Biochemist: A glutamate sits on a strand of our target, a ribonuclease HI family protein from Actinomycetota, in a site that also takes in a loop and a helix. The binder is an 89-residue minibinder.

The target sequence is: MRRGTPSSPPAPAGSATTSAAPGTRRGPLSTRVKAKLSTDGGARGNPGPAAYGYVLEAEDGTVLDARGKTIGVATNNVAEYRGLIEGLRKAVDLGVDELEVVSDSELIVRQMTGEYKVKNEALRALKEEAEDLADRLPKVAYTSVRREHNELADKLVNEALDAA

The starting binder is: SAEEENRKYKKQARQLLSFFEEEVSKEKITEDERKLVEKARKAVDKFLGLRVNEESFKELKRKINKIVKGSPLLSFLFKVAQAKLFQLQ

Predicted structure:
């Protein structure tokens, strides 16, 4: 069971202040990694040949990772979830502390925030996989954006489909 | 080894610049934007003249991001170039 509708788990209960005397330890604050994960997925036909894409960016805009990949025949929503899952997995692998997830799928964002129930069994399984990954990150927030603000992830999807 | 790392990141810097300039060549850019592309190229040229490693490559990418920040088009194209570099690895 997920914690209600919060977009991310609360910060750990531990102290963010230094607990050590001056000069013996730098504070833990020097290691917080903030990133933005842009995700997309689509199919040519619904269902049809499908692909996902994601871009993981550091706070300063440098790209930490990016991927586009075909997934065979699937629906648009399945492809969207695959992009989210693989992007979250990379954020976990890189040790991201605060993640903003950006998608042009309002449906996926509202499903992940708890605003929408997921009745489709296949999509529910994918949502649970995404939640398991997101729960491993200290802080995650989900934001829906218009397509023109998700351009690179969309480009990766289309390039993967075109190369197939 | 430090020598292998130096070679690796110089190769990646050359590839990154190549991808960026290729993407730019597909677009119509302003004279001001052309000057920013030249500044990015000069930053890469300077990087290639030093002994480098992963941290200095991260610094190079940050510097180019700052150079192109004033152009939404160039900022996007530089992100495309970075994405292409990851797809090769």
């Amino acid at each position: 069971m997920r914690r209600g509708t919060p977009s991310s788990p609360p910060a750990p209960a531990g102290s963010a202040t230094t607990s050590a005397a001056p000069g013996t330890r730098r504070g833990p604050l020097s290691t917080r990694v903030k990133a933005k994960l842009s995700t997309d997925g689509g199919a040519r036909g619904n269902p049809g040949p499908a692909a996902y894409g994601y871009v993981l960016e550091a706070e300063d805009g440098t790209v930490l990772d990016a991927r586009g990949k075909t997934i065979g025949v699937a629906t648009n929503n399945v492809a969207e979830y695959r992009g989210l899952i693989e992007g979250l997995r990379k954020a976990v692998d890189l040790g991201v502390d605060e993640l903003e997830v950006v998608s042009d799928s309002e449906l996926i964002v509202r499903q992940m925030t708890g605003e929408y129930k997921v009745k489709n069994e296949a999509l529910r399984a994918l949502k649970e996989e995404a939640e398991d990954l997101a729960d491993r990150l200290p802080k995650v927030a989900y934001t829906s954006v218009r397509r023109e603000h998700n351009e690179l992830a969309d480009k990766l999807v289309n390039e993967a489909l075109d190369a197939a | 080894s430090a020598e292998e790392e130096n070679r690796k990141y110089k190769k990646q810097a050359r590839q990154l610049l190549s991808f960026f300039e290729e993407e730019v060549s597909k677009e119509k850019i302003t004279e001001d934007e052309r000057k920013l592309v030249e500044k990015a190229r000069k930053a890469v040229d300077k990087f290639l003249g030093l002994r480098v490693n992963e941290e200095s490559f991260k610094e190079l990418k940050r510097k180019i991001n700052k150079i192109v920040k004033g152009s939404p088009l160039l900022s996007f194209l530089f992100k495309v170039a970075q994405a292409k570099l990851f797809q090769l690895q």

How do they meet?

Structural biologist: All the structures and outcomes here are computed predictions, untested by experiment. Binder helix 4 lies across that glutamate, Glu57, the target's Val63 to Asp65 stretch and its helix around Leu152. Binder helix 3 meets the target loop at Asp60 and Thr62.

Biochemist: Binder Lys79 rests against target Val63 and forms a salt bridge with Glu57. What does p.Lys79Gly do?

Structural biologist: It is predicted to destabilize the complex severely, and no reliable binding arrangement emerges. Glycine removes both the positive charge and the hydrocarbon stem, and probably both matter. The starting binder remains our template, the best design so far, on which each variant is built.

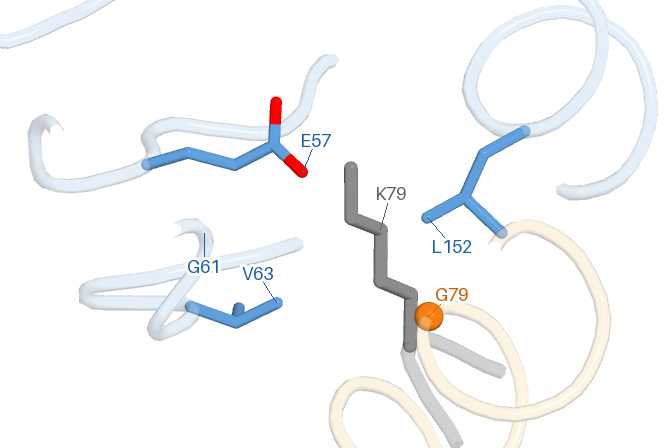
The p.Lys79Gly mutation, with the old side chain gray, the new residue orange, and target Glu57, Gly61, Val63 and Leu152 blue. Here and below, any dashes link polar atoms that lie close in one sampled model; the text goes by what most predictions agree on, which may be fewer bonds.

Biochemist: What about p.Lys58Met, in helix 3, where the lysine has no lasting contact with the target?

Structural biologist: Predicted binding is stronger, and this variant becomes the template. Methionine grazes target Thr62 and Leu64, so it may add a little hydrophobic cover at the interface's edge.

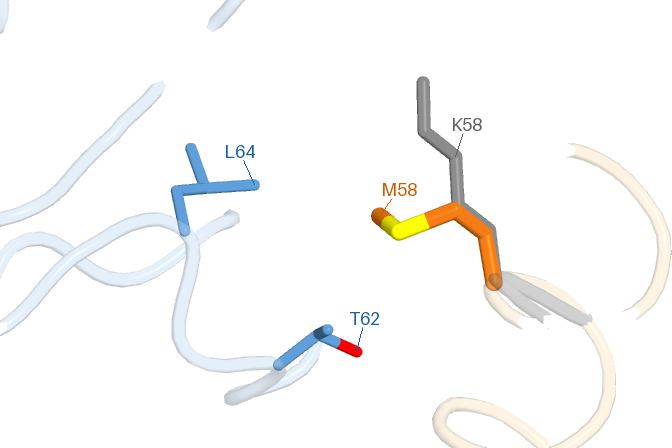
The p.Lys58Met mutation near target Thr62 and Leu64, with the old binder overlaid on the new pose.

Biochemist: Binder Phe76 lies against target Glu151 and Leu152. How does p.Phe76Tyr fare?

Structural biologist: It is predicted to be neutral. Tyrosine keeps both contacts, suggesting that the ring does the work and the hydroxyl adds little. Phenylalanine stays.

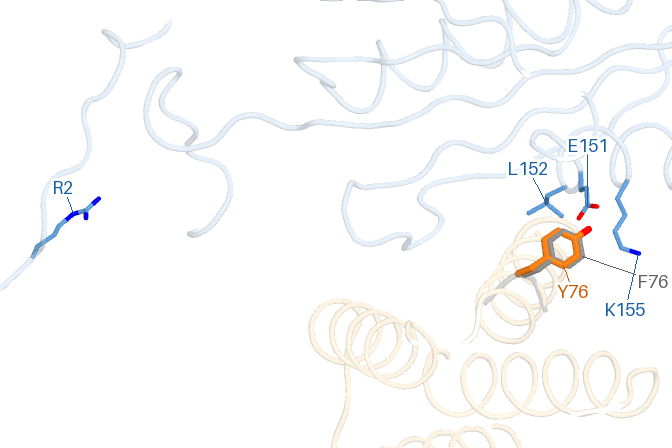
The p.Phe76Tyr mutation with target Arg2, Glu151, Leu152 and Lys155.

Biochemist: And p.Leu73Lys? That helix 4 leucine has no consistent partner on the target.

Structural biologist: The mutation is predicted to be harmless, but brings no gain and isn't kept. Lysine finds no regular partner either, which probably explains the indifference.

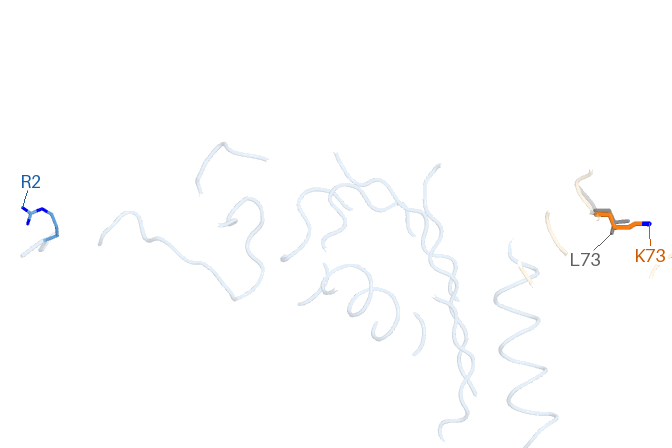
The p.Leu73Lys mutation with target Arg2.

Biochemist: Binder Asn65, in helix 3, hydrogen-bonds to target Thr62. What happens with p.Asn65Tyr?

Structural biologist: Predicted binding is weaker. Tyrosine leans on target Asp60 and Gly61 in place of that bond, and binder Lys61 loses touch with target Thr62. The ring may be too bulky to let the helix settle against this loop.

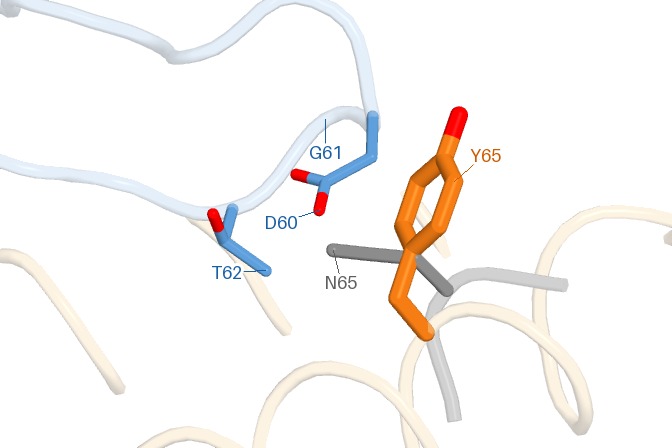
The p.Asn65Tyr mutation beside target Asp60, Gly61 and Thr62.

Biochemist: The template's Met58 just brushes target Thr62 and Leu64. What of p.Met58Ser?

Structural biologist: It is predicted to be harmful, so methionine stays. Serine makes no persistent contact, and the salt bridge from binder Arg62 to target Asp60 disappears. A long, uncharged side chain seems to suit this spot better than either lysine or serine.

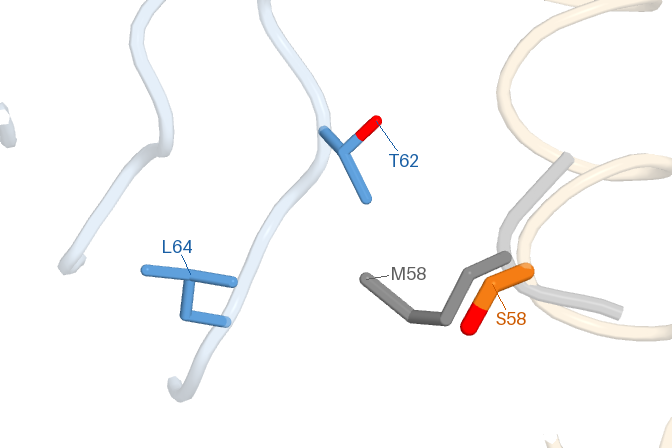
The p.Met58Ser mutation with target Thr62 and Leu64.

Biochemist: In helix 4, Gln82 touches target Val63 and hydrogen-bonds to its backbone. How does p.Gln82Tyr compare?

Structural biologist: It is predicted to be highly deleterious. Tyrosine still touches Val63 but loses the hydrogen bond, while binder Lys61 and Arg62 lose contact with target Thr62 and Asp60, respectively. Glutamine's amide probably fixes the helix against the target backbone in a way the rigid ring cannot.

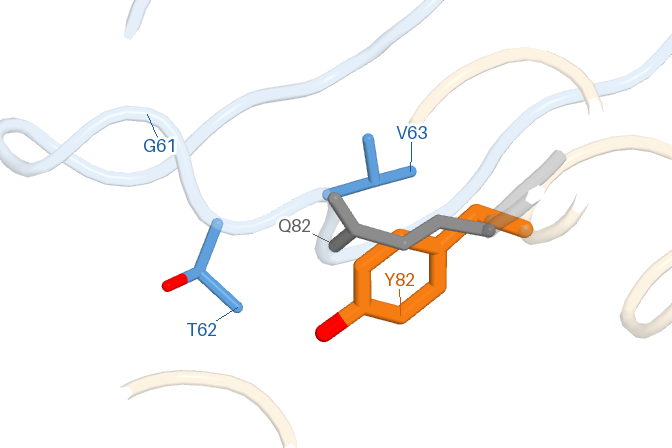
The p.Gln82Tyr mutation beside target Gly61, Thr62 and Val63.

Biochemist: What about p.Asn65Thr, again replacing the asparagine that bonds to target Thr62?

Structural biologist: It is predicted to stabilize the complex greatly, and joins Met58 in the template. Threonine nestles against target Gly61, and binder Lys61 gains a hydrogen bond to the backbone of target Val63, although binder Arg62 leaves target Asp60. Unlike tyrosine, this compact side chain may let helix 3 sit snugly against the loop.

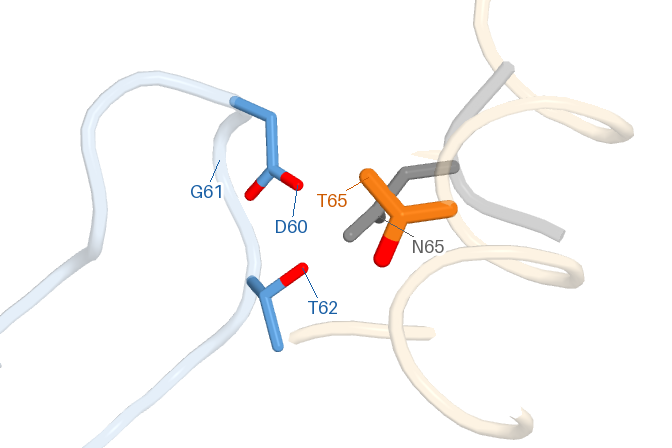
The p.Asn65Thr mutation beside target Asp60, Gly61 and Thr62.

Biochemist: Binder Val80 sits against Lys155 on the target helix. What does p.Val80Lys do?

Structural biologist: It is predicted to be very damaging. The new lysine reaches target Leu152 but brings its positive charge close to Lys155, so repulsion is the likely cause. Valine can lie along that lysine without such a penalty.

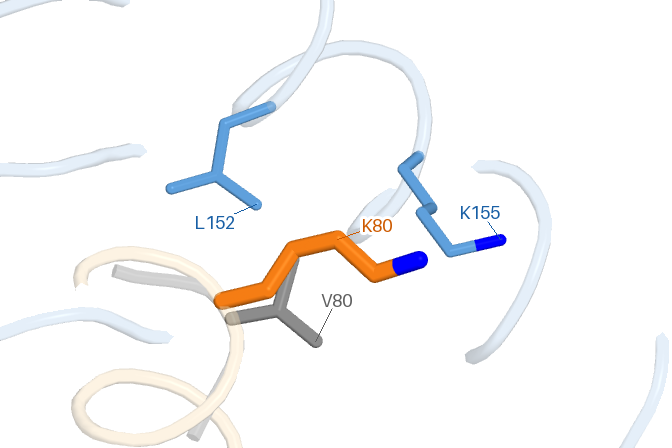
The p.Val80Lys mutation with target Leu152 and Lys155.

Biochemist: Binder Lys61 now contacts target Thr62 and bonds to the Val63 backbone. What follows from p.Lys61Met?

Structural biologist: It is predicted to be tolerated, with no advantage, so lysine stays. Methionine only skims those two residues, but the binder shifts: its Arg62 meets target Asp60, and its Thr65 hydrogen-bonds to target Thr62. Those gains may offset the loss.

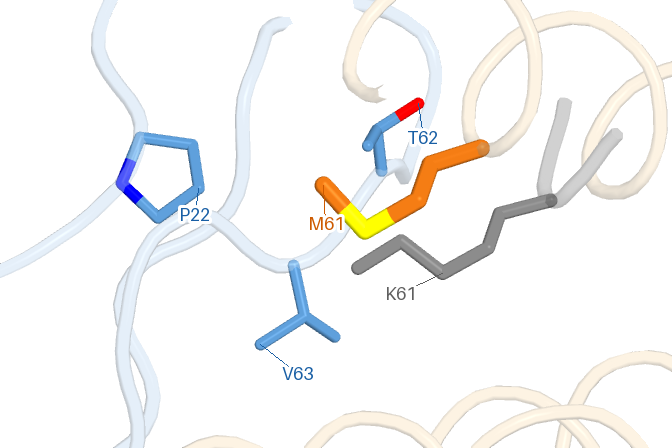
The p.Lys61Met mutation with target Pro22, Thr62 and Val63.

Biochemist: In this template, Lys79 pairs with target Glu57 and also touches Gly61 and Val63. How about p.Lys79Ile?

Structural biologist: Predicted binding is far weaker, and the binder can't be placed with confidence. Isoleucine offers hydrocarbon but no charge, which suggests that nonpolar bulk cannot replace the salt bridge.

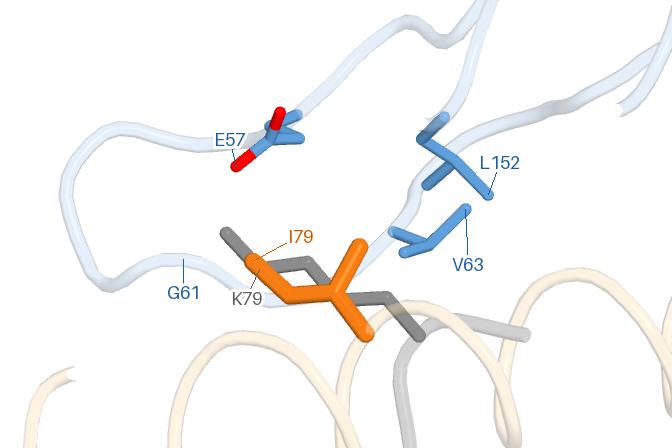
The p.Lys79Ile mutation with target Glu57, Gly61, Val63 and Leu152.

Biochemist: Ala83, in helix 4, makes only glancing contact with target Ala66 and Leu156. What does p.Ala83Gln give?

Structural biologist: It is predicted to be strongly deleterious. Yet glutamine presses against target Ala66, Leu152 and Leu156, and binder Lys79 and Phe86 gain contacts too. The contacts alone don't explain the result; perhaps the space between strand and helix is too tight.

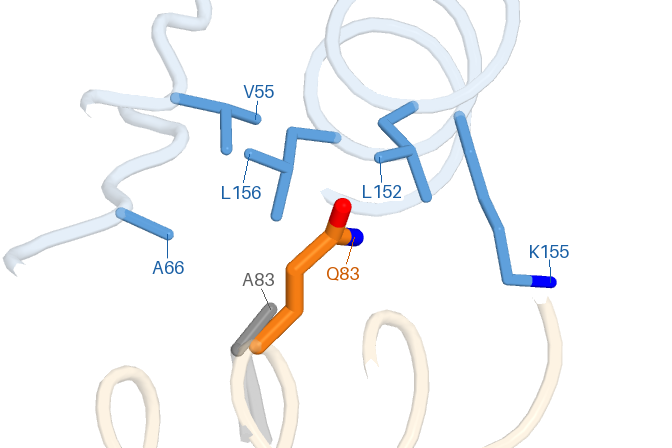
The p.Ala83Gln mutation among target Val55, Ala66, Leu152, Lys155 and Leu156.

Biochemist: Binder Phe86 covers target Val63, Leu64 and Asp65. And p.Phe86Ile?

Structural biologist: It is predicted to be neutral and isn't carried forward. Isoleucine keeps Val63 and Asp65 but misses Leu64. Binder Arg62 regains target Asp60, while binder Lys61 loses its backbone hydrogen bond. A smaller hydrophobic side chain apparently suffices here.

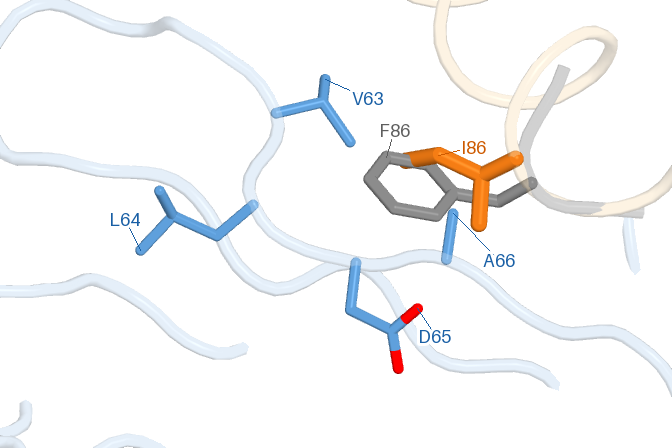
The p.Phe86Ile mutation beside target Val63, Leu64, Asp65 and Ala66.

Biochemist: What does p.Lys79Tyr do, replacing the lysine that meets target Glu57, Gly61 and Val63?

Structural biologist: It is predicted to destabilize the complex sharply, again leaving the binder's placement uncertain. Tiny, branched and aromatic replacements all fare badly, pointing to a need for lysine's flexible reach and its charge opposite Glu57.

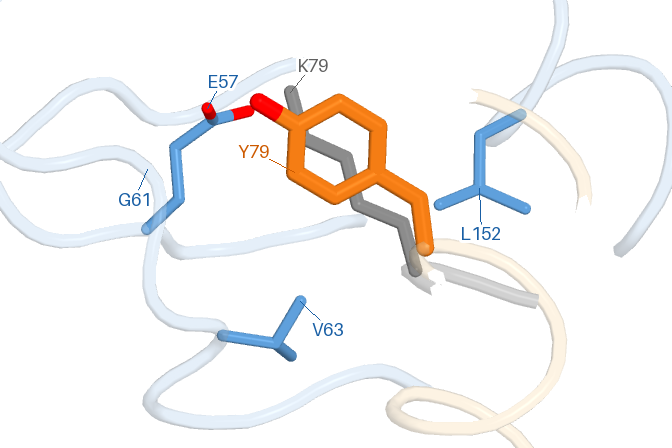
The p.Lys79Tyr mutation with target Glu57, Gly61, Val63 and Leu152.

Biochemist: Near the end of helix 4, Gln87 lightly brushes target Ala66, Arg67 and Gly68. How does p.Gln87Trp fare?

Structural biologist: It is predicted to be very harmful. Tryptophan spans target Gly68, Leu156, Glu159 and Ala160, and binder Phe86 picks up target Ala66. Nothing in those contacts accounts for the loss, though the large ring might strain the fit.

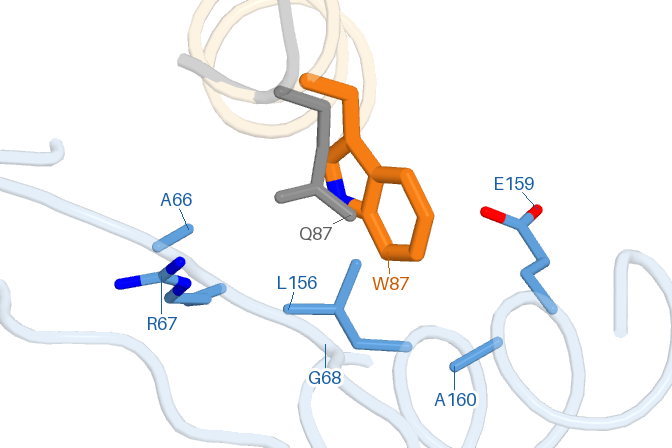
The p.Gln87Trp mutation among target Ala66, Arg67, Gly68, Leu156, Glu159 and Ala160.

Biochemist: And p.Ala83Ile, at the alanine that just reaches target Ala66 and Leu156?

Structural biologist: Predicted binding is much weaker. Isoleucine contacts target Val55, Ala66, Leu152 and Leu156, seemingly a good hydrophobic match, and binder Lys79 also reaches Leu152. Since polar glutamine and nonpolar isoleucine both do poorly, size is a likelier problem than polarity.

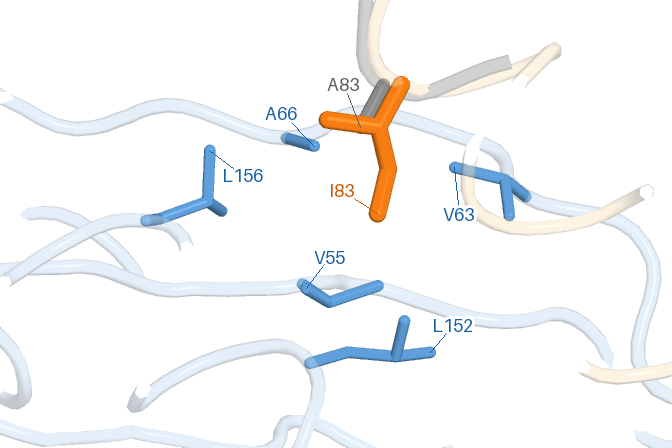
The p.Ala83Ile mutation among target Val55, Val63, Ala66, Leu152 and Leu156.

Biochemist: The template's Arg62 rests on target Thr62. What happens with p.Arg62Gln?

Structural biologist: It is predicted to be harmless but no improvement, so arginine stays. Glutamine makes the same contact, suggesting that this template doesn't depend on a positive charge there.

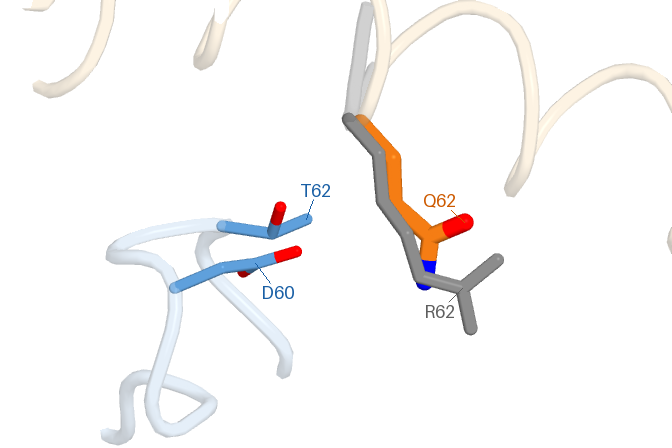
The p.Arg62Gln mutation with target Asp60 and Thr62.

Biochemist: Which design ranks highest overall?

Structural biologist: The one carrying p.Lys58Met + p.Asn65Thr. Its predicted binding is far stronger than the starting binder's, and its interface is modelled with confidence.

Its sequence is: SAEEENRKYKKQARQLLSFFEEEVSKEKITEDERKLVEKARKAVDKFLGLRVNEESFMELKRKITKIVKGSPLLSFLFKVAQAKLFQLQ

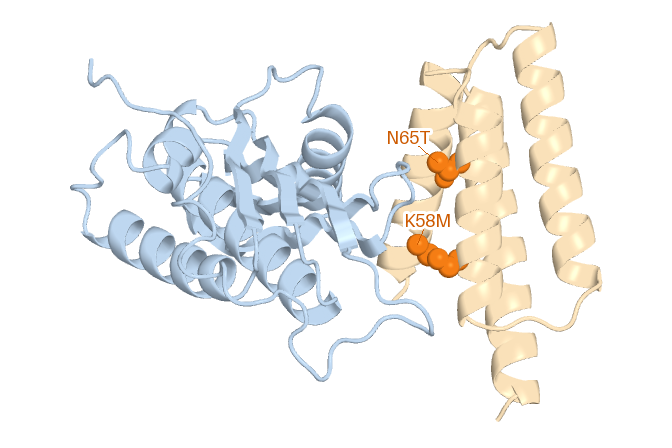
The whole final complex, with the target pale blue, the binder pale orange, and the side chains of p.Lys58Met + p.Asn65Thr as orange spheres.

Biochemist: So what does this target want from a binder?

Structural biologist: The predictions favor two polar anchors on binder helix 4: Lys79, paired with target Glu57, and Gln82, bonded to the backbone of target Val63. Around them, they favor an aromatic ring at binder position 76, valine at 80, a small residue like alanine at 83, and a hydrophobic side chain at 86, where phenylalanine and isoleucine both serve.

On helix 3, they favor compact threonine at 65, against target Gly61, and methionine at 58, near target Thr62 and Leu64. Binder positions 61, 62 and 73 each accept the one replacement tried.

They argue against replacing either anchor, putting a positive charge at binder position 80 beside target Lys155, enlarging binder Ala83, or placing big rings at binder positions 65 and 87. Several of those bulkier variants touch more of the target yet are predicted to bind less well, so a close fit appears to matter more than added contact.